# Mutating an antibody against a glutaredoxin

The target is a glutaredoxin from Actinomycetes, one of a family of small redox proteins. The site comprises a helix, a nearby strand and the loops around them.

Target sequence: MGEIVLYGADWCGDCRRAKAWLREHEVPFTEVDVEHDDAARDRAVEIAGGRRNIPVIVLPDGQVLVEPTNVQLAAAVNG

Starting antibody Fv: VH: QVHLVQSGAEVKEPGSSVTVSCKASGGSFRVRATSWVRQAPGQGLEWMGGILPVLELVTSAQRFQGRVTFTADESTTTVYMDLSSLRSDDTAVYYCARAVPQPKGSNTGRYQFAFASWGQGTLVTVSS VL: EIVMTQSPATLSLSSGERATLSCRASRSVKKYVAWYQQKPGQAPRLLIYDGRPGDTGFSARFAGSGSGTEFTLTISSLQSEDSAIYYCQQNLGFTSLTFGQGTKVEIK

The two are predicted to dock like this:
């Protein structure tokens, strides 16, 4: 059973908002720091099709969200 | 555009292992899933599992867990399927298949798991 | 595991007739179904996925429809080259893909 992976950074407000939503709704996820790990940052960009925006959130069903709103996140998780 | 070439047919003894290779050309190796699908004589298609390198995702169908391993070599753009503890009902044609390309667009999307490119198939015969 | 059940097992029709192939999922797969054609001695060929044509040769005579648990492949005017086995495949997520058992289409 796969788990959500969130690529983000501590300074990122959108990352904090997305993590807060996931925690509030008891949705487990693994956080990957892209600020202090160049390989992780390059992978996040690759997953996002070249976009440098964060967070990049990968669901086990293959969905990829780049800087999602909470509405978009809820639709992907519950959908 | 994607061209998949599989290793040749094999004849194996029960209890042994087999490795089938699947070399991809045409780019985009890391971002397209590769599945393995087998077909016993006169039977339907059976998904075995596969690999999506960009996500470091390796998966297998429940019935093959413990017996099948999938690996990828990015330098040669080759995916490998290793199947162990072979028995006569593992006799089948084994296909590799590569997913349709990732669509581009909005801040939401998904990786694709429909398979547009298929290898030529590898017959594995397990002697009885 | 999501079970995909196809019906009928064999569909025998005359040239020019409309063929309707059904595929039912044991739970919702949203729109994420692909259809494949396989002729003897050949690898499967992707016809339609998620309501879109496949990457290679696609006849306008093939149409896919459905969502949730019920899916249909329609061949609008059967021709001799359509004689094959057709498989549906759910592709909801990479961790558990499944194929239906197939529908054999024969031209009388």
């Amino acid at each position: 059973m796969g788990e959500i992976v969130l690529y983000g950074a501590d300074w990122c407000g959108d990352c904090r908002r997305a993590k807060a939503w996931l925690r509030e709704h008891e949705v487990p996820f693994t956080e990957v720091d892209v600020e202090h790990d160049d390989a992780a940052r390059d992978r996040a960009v690759e997953i996002a099709g070249g976009r440098r925006n964060i967070p990049v959130i990968v669901l086990p069903d293959g969905q990829v969200l780049v800087e999602p709103t909470n509405v978009q996140l809820a639709a992907a998780v519950n959908g | 555009q994607v061209h998949l070439v599989q290793s040749g047919a094999e004849v194996k003894e029960p209890g042994s292992s087999v490795t089938v290779s699947c070399k991809a050309s045409g780019g985009s190796f890391r971002v397209r899933a590769t599945s393995w699908v087998r077909q016993a004589p006169g039977q339907g298609l059976e998904w075995m599992g596969g690999i999506l390198p960009v996500l470091e995702l390796v998966t297998s169908a429940q019935r093959f867990q413990g017996r099948v391993t999938f690996t990828a070599d990015e330098s040669t753009t080759t995916v490998y399927m290793d199947l162990s503890s072979l028995r006569s009902d593992d006799t089948a044609v084994y296909y590799c298949a590569r997913a349709v390309p990732q669509p581009k667009g909005s801040n939401t999307g998904r990786y694709q798991f429909a398979f547009a490119s298929w290898g030529q198939g590898t017959l594995v015969t397990v002697s009885s | 595991e999501i079970v995909m059940t196809q019906s009928p097992a064999t569909l025998s029709l005359s040239s020019g007739e409309r063929a309707t192939l059904s595929c039912r999922a044991s739970r919702s797969v949203k729109k994420y179904v692909a259809w494949y054609q396989q002729k003897p001695g050949q690898a499967p060929r992707l016809l339609i996925y998620d309501g879109r044509p496949g990457d290679t040769g696609f006849s306008a005579r093939f149409a896919g429809s459905g969502s949730g648990t019920e899916f249909t492949l329609t061949i609008s005017s059967l021709q001799s080259e359509d004689s094959a086995i057709y498989y549906c495949q759910q592709n909801l997520g990479f961790t558990s893909l499944t194929f239906g058992q197939g529908t054999k289409v024969e031209i009388k």

Numbering runs sequentially along each chain, without an antibody scheme. Binder residues are marked heavy or light; unmarked residues belong to the target. Initially, heavy CDR-H1 and CDR-H2 meet the helix at Arg43, Glu46 and Ile47, while CDR-H3 follows the strand from Gly62 to Val66.

All structures and mutation effects here come from computational prediction, with nothing measured. Each trial mutates the best design so far, called the template, which stays unchanged unless a trial beats it.

Trial 1. What does heavy p.Val54Ile/p.Leu55Phe/p.Asn107Ser/p.Gly109Asp do? Result: it comes out far behind in the prediction. In the template, heavy Val54 and Leu55 rest against the helix, while heavy Asn107 and Gly109 hydrogen-bond to the strand's backbone. The mutant cannot be placed reliably, and no single mutation can be blamed.

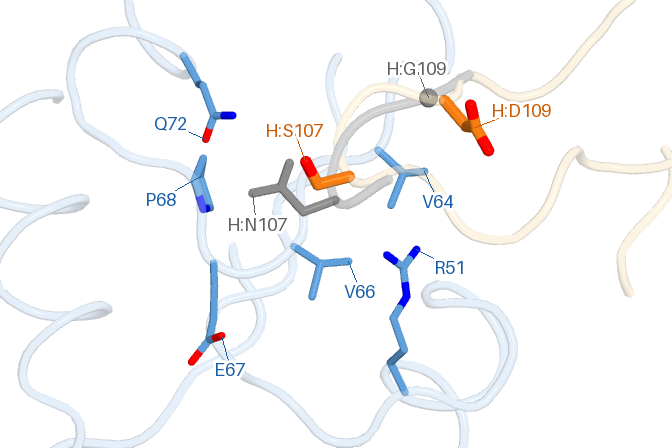
Heavy p.Asn107Ser/p.Gly109Asp near Val64 and Val66, with old side chains gray, new ones orange and target residues blue. Each close-up shows one of several predicted models, with close polar atoms joined by dashes; the text counts only contacts that most of the models share.

Trial 2. How does heavy p.Arg30Leu/p.Asn107Thr/p.Gly109Asp/p.Phe113Pro fare? Result: this set also lands far behind. It alters the same two strand partners, removes the heavy Arg30 charge that pairs with Glu46, and takes away the heavy Phe113 ring covering Gly62. No dependable pose emerges to show which matters most.

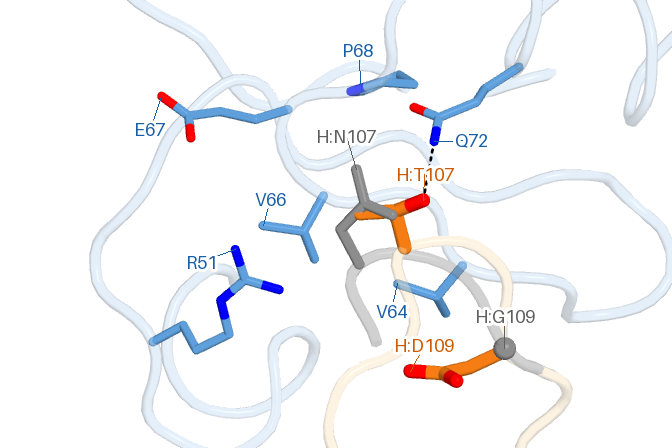
Heavy p.Asn107Thr/p.Gly109Asp beside Val64, Val66 and Gln72.

Trial 3. What about heavy p.Arg30Met alone? Result: the prediction puts it behind. Methionine is long but uncharged, so it cannot keep the salt bridge to Glu46. That loss is the likely cause, although the mutant's placement is uncertain.

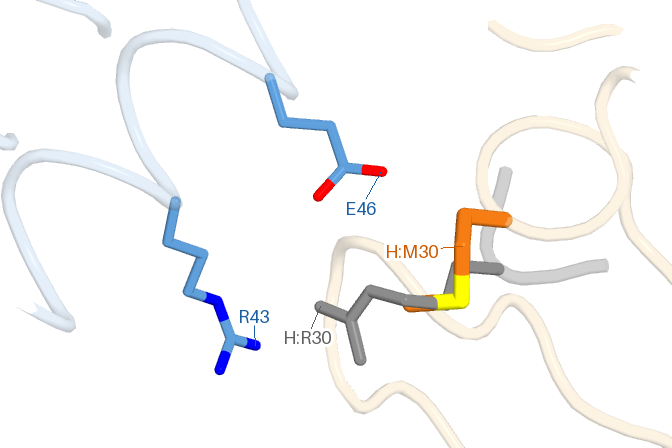
Heavy p.Arg30Met with Arg43 and Glu46.

Trial 4. What follows from heavy p.Pro103Asp? Result: it comes out ahead and becomes the template. Neither residue makes steady target contact from this CDR-H3 position. Elsewhere, heavy Glu56 gains packing against Arg43 and heavy Tyr111 against Gly62, while heavy Val31 leaves Glu46. Replacing rigid proline may let the loop settle differently.

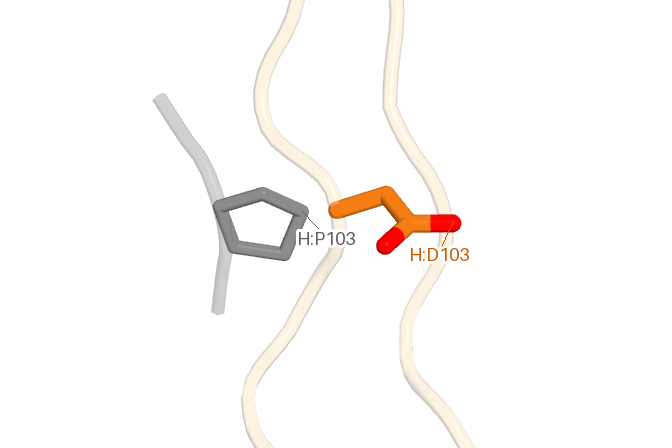
Heavy p.Pro103Asp, with no target residue close enough to draw.

Trial 5. How does heavy p.Val54Pro/p.Gly109Asn/p.Tyr111Gln with light p.Gly93Leu compare? Result: it falls far behind, with no trustworthy pose. Heavy Tyr111 had covered Gly62 and Val64, and heavy Val54 had leaned on Glu46. Disturbing that packing could contribute, but the mutations are not separated.

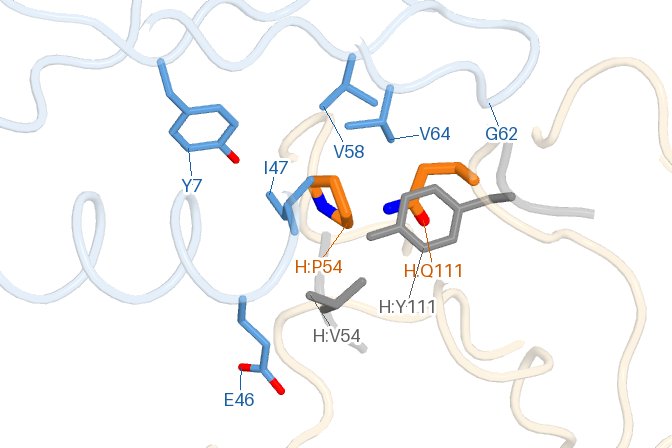
Heavy p.Val54Pro/p.Tyr111Gln near Glu46, Ile47, Gly62 and Val64.

Trial 6. What does heavy p.Phe115Leu change? Result: the design comes out behind. Neither side chain holds a target contact, yet heavy Arg110 and Tyr111 lose their hydrogen bonds to the backbone of Asp61 and Gly62, respectively, as new contacts form elsewhere. The phenylalanine may support CDR-H3's shape from within.

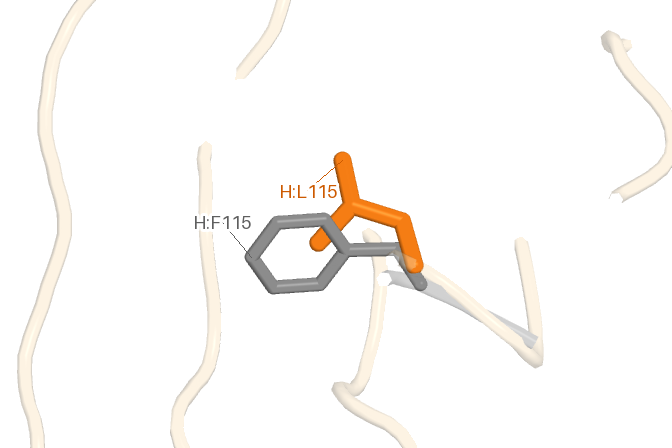
Heavy p.Phe115Leu, the old binder overlaid on the new pose, with no target residue in drawing range.

Trial 7. Where does heavy p.Ser106His with light p.Tyr32Ser/p.Leu92Trp/p.Gly93Ile land? Result: about level with the template, which stays. Heavy position 106 loses its backbone hydrogen bond to Arg51, but heavy Asn107 bonds to that residue instead. Light Ile93 settles against Pro60, and Asp61 swaps its salt bridge from light Lys30 to heavy Arg110. Gains and losses may cancel.

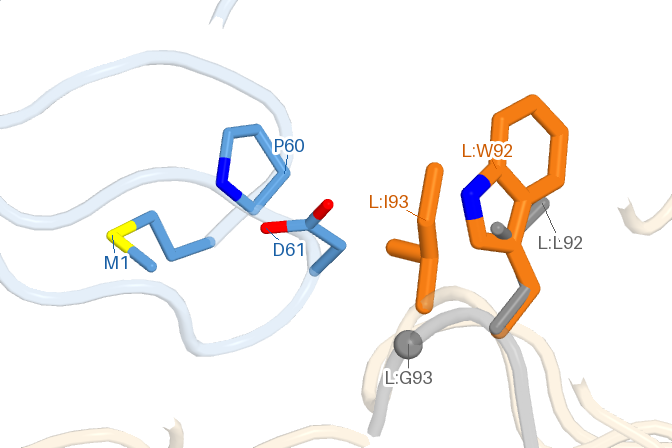
Light p.Leu92Trp/p.Gly93Ile with Met1, Pro60 and Asp61.

Trial 8. What happens with heavy p.Phe113Thr? Result: it finishes behind in the prediction. The ring had lain against Gly62, whereas threonine makes no lasting contact. Glycine leaves its backbone accessible to a broad side chain, and threonine is probably too short to reach it.

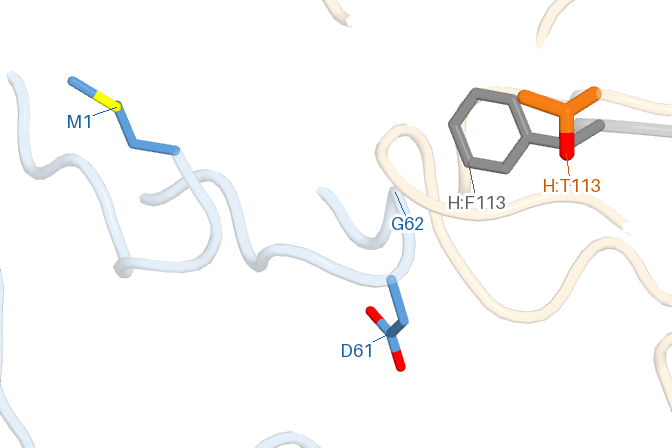
Heavy p.Phe113Thr beside Met1, Asp61 and Gly62.

Trial 9. How does heavy p.Tyr111Arg do? Result: arginine comes out behind. It still touches Val64 and gains hydrogen bonds to Ile47 and Gln63, but loses the backbone pairing with Gly62. The pose shifts, and heavy Asn107 gives up some contacts with Val66. A charge seems poorly suited to this largely nonpolar patch.

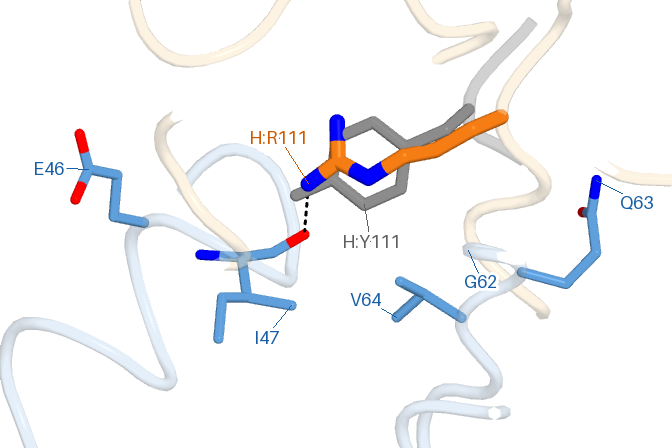
Heavy p.Tyr111Arg near Ile47, Gln63 and Val64, the old binder overlaid on the new pose.

Trial 10. What comes of heavy p.Ser106Tyr/p.Asn107Ser/p.Gly109Asp/p.Phe113Pro? Result: the prediction leaves it far behind. Heavy Asp109 gains a salt bridge to Arg51 in a shifted pose. However, heavy positions 106, 107 and 113 lose their holds on Arg51, Val66 and Gly62, respectively. One new charge pair apparently cannot compensate.

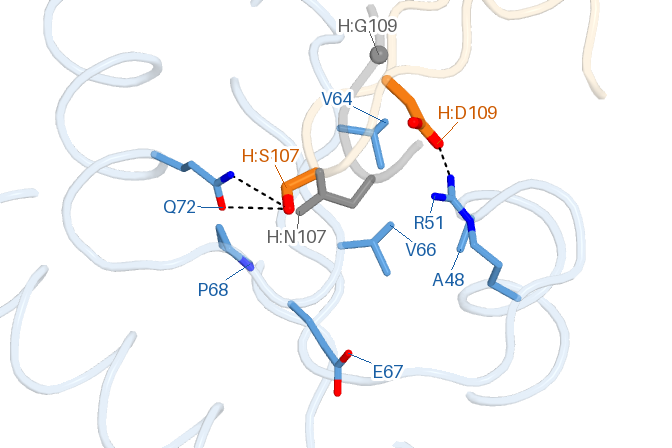
Heavy p.Asn107Ser/p.Gly109Asp with Arg51, Val64 and Val66.

Trial 11. What is the effect of heavy p.Val54Asn? Result: it drops far behind. Both residues sit against Glu46, so the contacts do not explain the gap. One possibility is that a polar amide is costly to shield from water here.

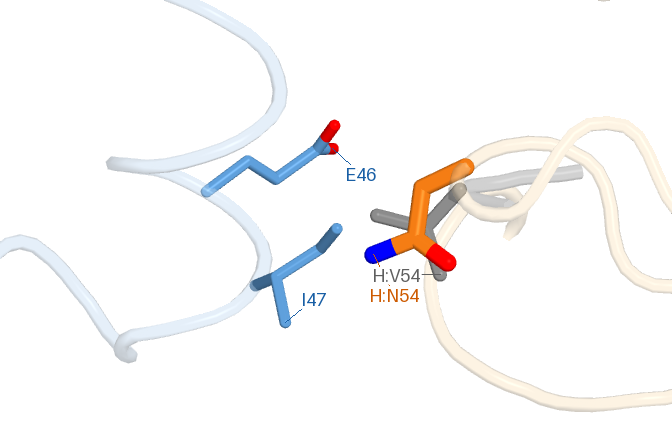
Heavy p.Val54Asn beside Glu46 and Ile47.

Trial 12. What about heavy p.Tyr111Phe? Result: it comes out far ahead and is the new template. Phenylalanine keeps the backbone bond to Gly62 and the packing against Gly62 and Val64, and adds Ile47. Removing the hydroxyl probably lets the ring fit this hydrophobic patch more closely.

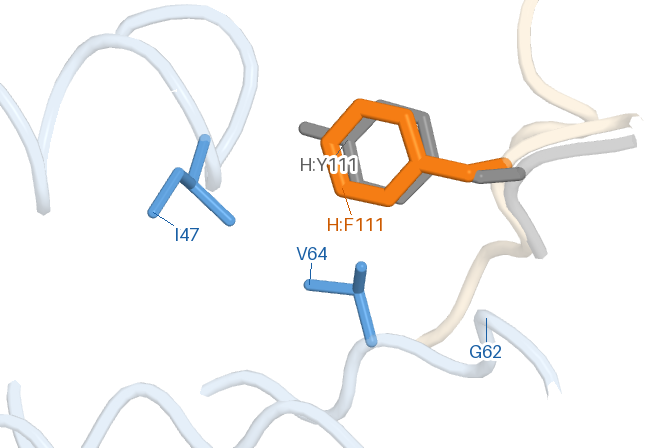
Heavy p.Tyr111Phe with Ile47, Gly62 and Val64.

Trial 13. How does heavy p.Arg30Lys/p.Gly109Ala/p.Phe113Tyr with light p.Leu92Val fare? Result: the set ends far behind. Heavy Lys30 preserves the Glu46 salt bridge, heavy Ala109 adds packing against Val64, and light Val92 still grazes Asp61. Heavy Tyr113 now only brushes Gly62. These modest differences do not readily explain so large a drop.

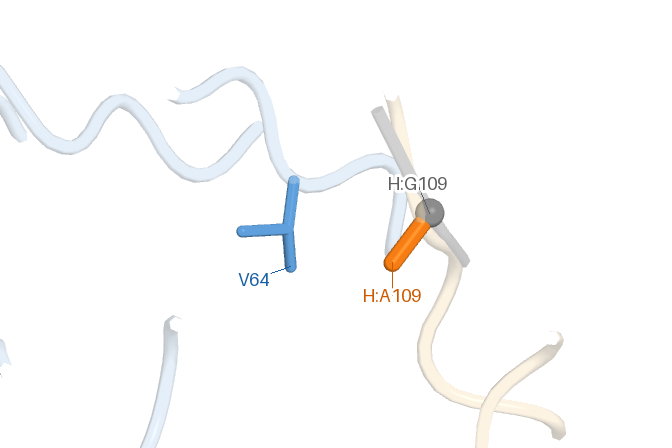
Heavy p.Gly109Ala next to Val64.

Trial 14. What does heavy p.Gly109Leu do alone? Result: it comes out behind. Leucine retains the backbone bond to Val64 and adds packing against Ala48 and Val64, so the contacts offer no explanation. Glycine may allow a backbone shape that suits this template.

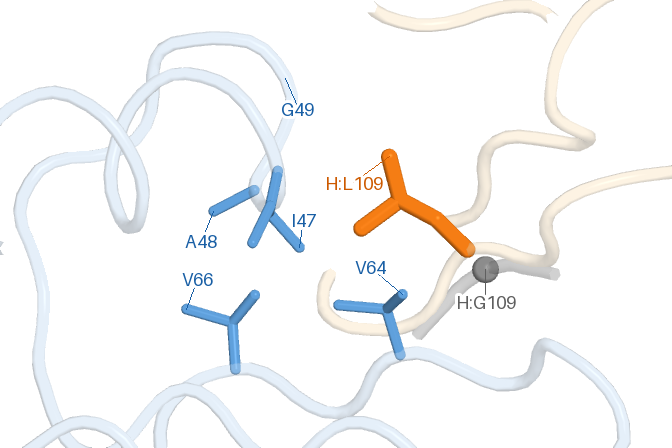
Heavy p.Gly109Leu near Ala48, Val64 and Val66.

Trial 15. Where does heavy p.Phe111Glu finish? Result: far behind in the prediction. Glutamate keeps contact with Val64 but loses Ile47 and Gly62. The pose shifts, breaking the bonds from heavy Asn107 to the Val66 backbone. As with arginine, the patch appears to disfavor charge.

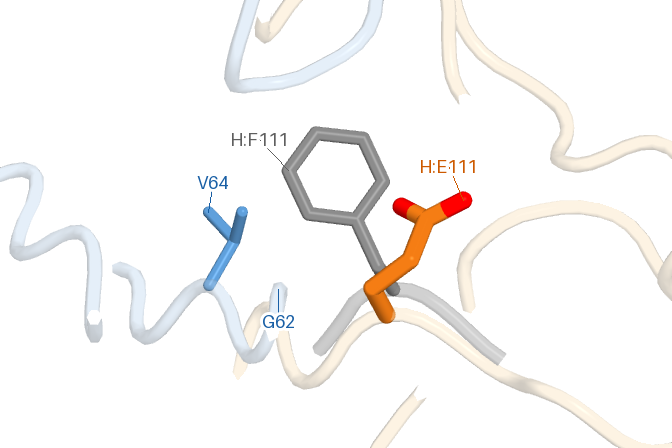
Heavy p.Phe111Glu with Gly62 and Val64, the old binder overlaid on the new pose.

Trial 16. What follows from heavy p.Thr108Ile/p.Gly109Leu/p.Phe111Leu with light p.Gly54Phe? Result: the combination comes out ahead, and all four mutations join the template. Heavy Ile108 reaches Gln72 as well as Leu65. Both new leucines touch Val64 and keep their backbone bonds, while light Phe54 has no steady contact. Heavy Lys104 engages Gly49 and Arg51, though heavy Glu56 loses its Arg43 salt bridge. Since heavy Leu109 fell behind alone, its companions may accommodate or outweigh it; none can be credited individually.

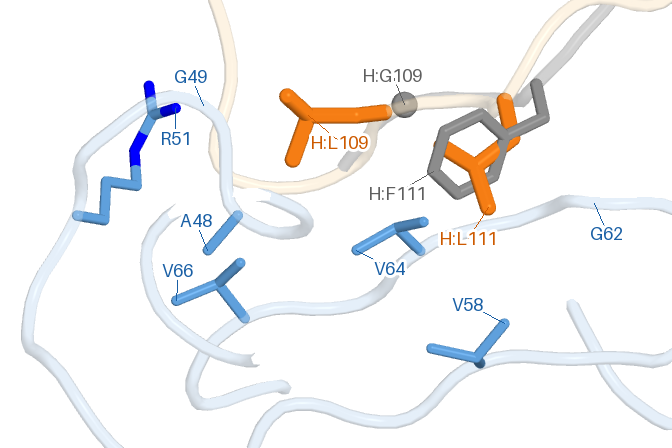
Heavy p.Gly109Leu/p.Phe111Leu near Ala48, Gly62 and Val64.

Trial 17. How does heavy p.Val54Gln/p.Glu56Asp/p.Leu111Ser with light p.Lys30Tyr compare? Result: it trails far behind. The antibody adopts a different pose, with heavy Gln54 off the helix and heavy Ser111 off the strand. Light position 30 trades its Asp61 salt bridge for contacts with Glu46, Gly49 and Gly50. Making two hydrophobic anchors polar plausibly contributes.

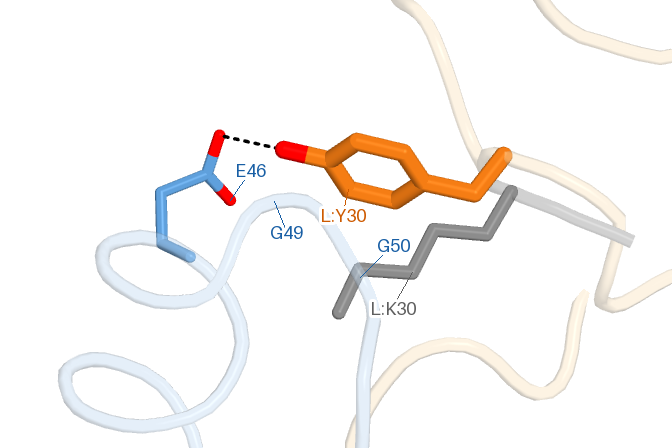
Light p.Lys30Tyr with Glu46, Gly49 and Gly50, the old binder overlaid on the new pose.

Trial 18. What happens with heavy p.Ser106Gly/p.Asn107Asp and light p.Tyr32Glu/p.Gly93Tyr? Result: the prediction places it far behind. Heavy positions 106 and 107 let go of Arg51 and Val66, and light position 32 leaves Asp61, where glutamate may be repelled. Light Tyr93 gains packing against Pro60 and Asp61, apparently too little to offset these losses.

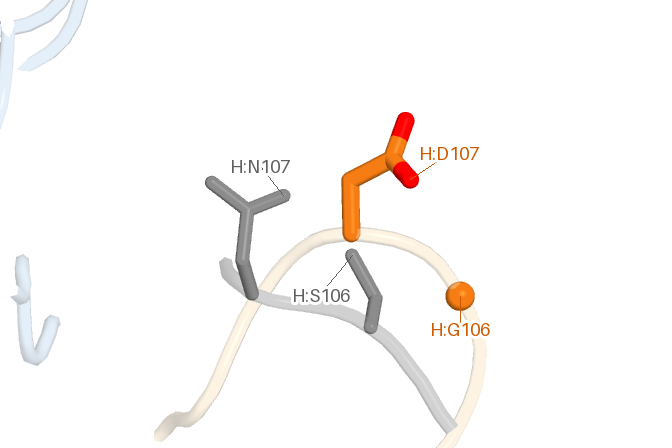
Heavy p.Ser106Gly/p.Asn107Asp, the old binder overlaid on the new pose, with no target residue near enough to show.

The best design is the template from trial 16, which comes out far ahead of the start and has a confidently predicted interface. It carries heavy p.Pro103Asp/p.Thr108Ile/p.Gly109Leu/p.Tyr111Leu and light p.Gly54Phe.

Final sequence: VH: QVHLVQSGAEVKEPGSSVTVSCKASGGSFRVRATSWVRQAPGQGLEWMGGILPVLELVTSAQRFQGRVTFTADESTTTVYMDLSSLRSDDTAVYYCARAVPQDKGSNILRLQFAFASWGQGTLVTVSS VL: EIVMTQSPATLSLSSGERATLSCRASRSVKKYVAWYQQKPGQAPRLLIYDGRPFDTGFSARFAGSGSGTEFTLTISSLQSEDSAIYYCQQNLGFTSLTFGQGTKVEIK

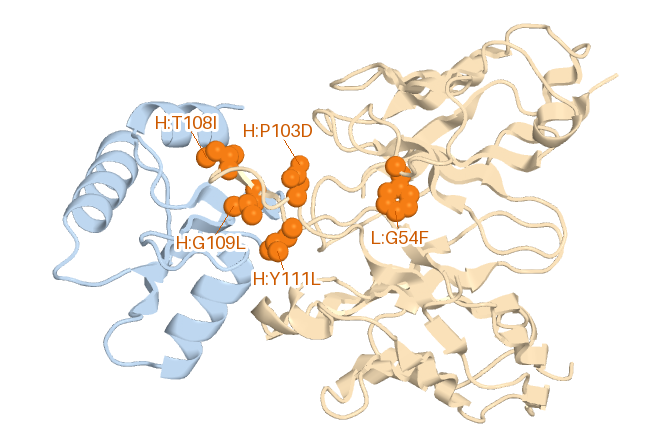
The final complex, with the target pale blue, the binder pale orange and side chains that differ from the start as orange spheres.

What does this target want? The predictions favor a CDR-H3 that pairs backbone to backbone with the strand, through heavy positions 107, 109 and 111 meeting Val66, Val64 and Gly62. They favor a nonpolar side chain at heavy 111: phenylalanine is the clearest single gain, and leucine serves in combination with heavy Ile108 and Leu109. Heavy Asn107 appears worth keeping, though it is never mutated alone.

Around that core, the predictions favor positively charged heavy Arg30 opposite Glu46, compact hydrophobic heavy Val54 on the helix, heavy Phe113 over Gly62, and heavy Asp103 and Phe115 away from direct contact. They disfavor charge at heavy 111, a polar residue at heavy 54, smaller side chains at heavy 113 and 115, and new contacts gained at the expense of the strand pairing.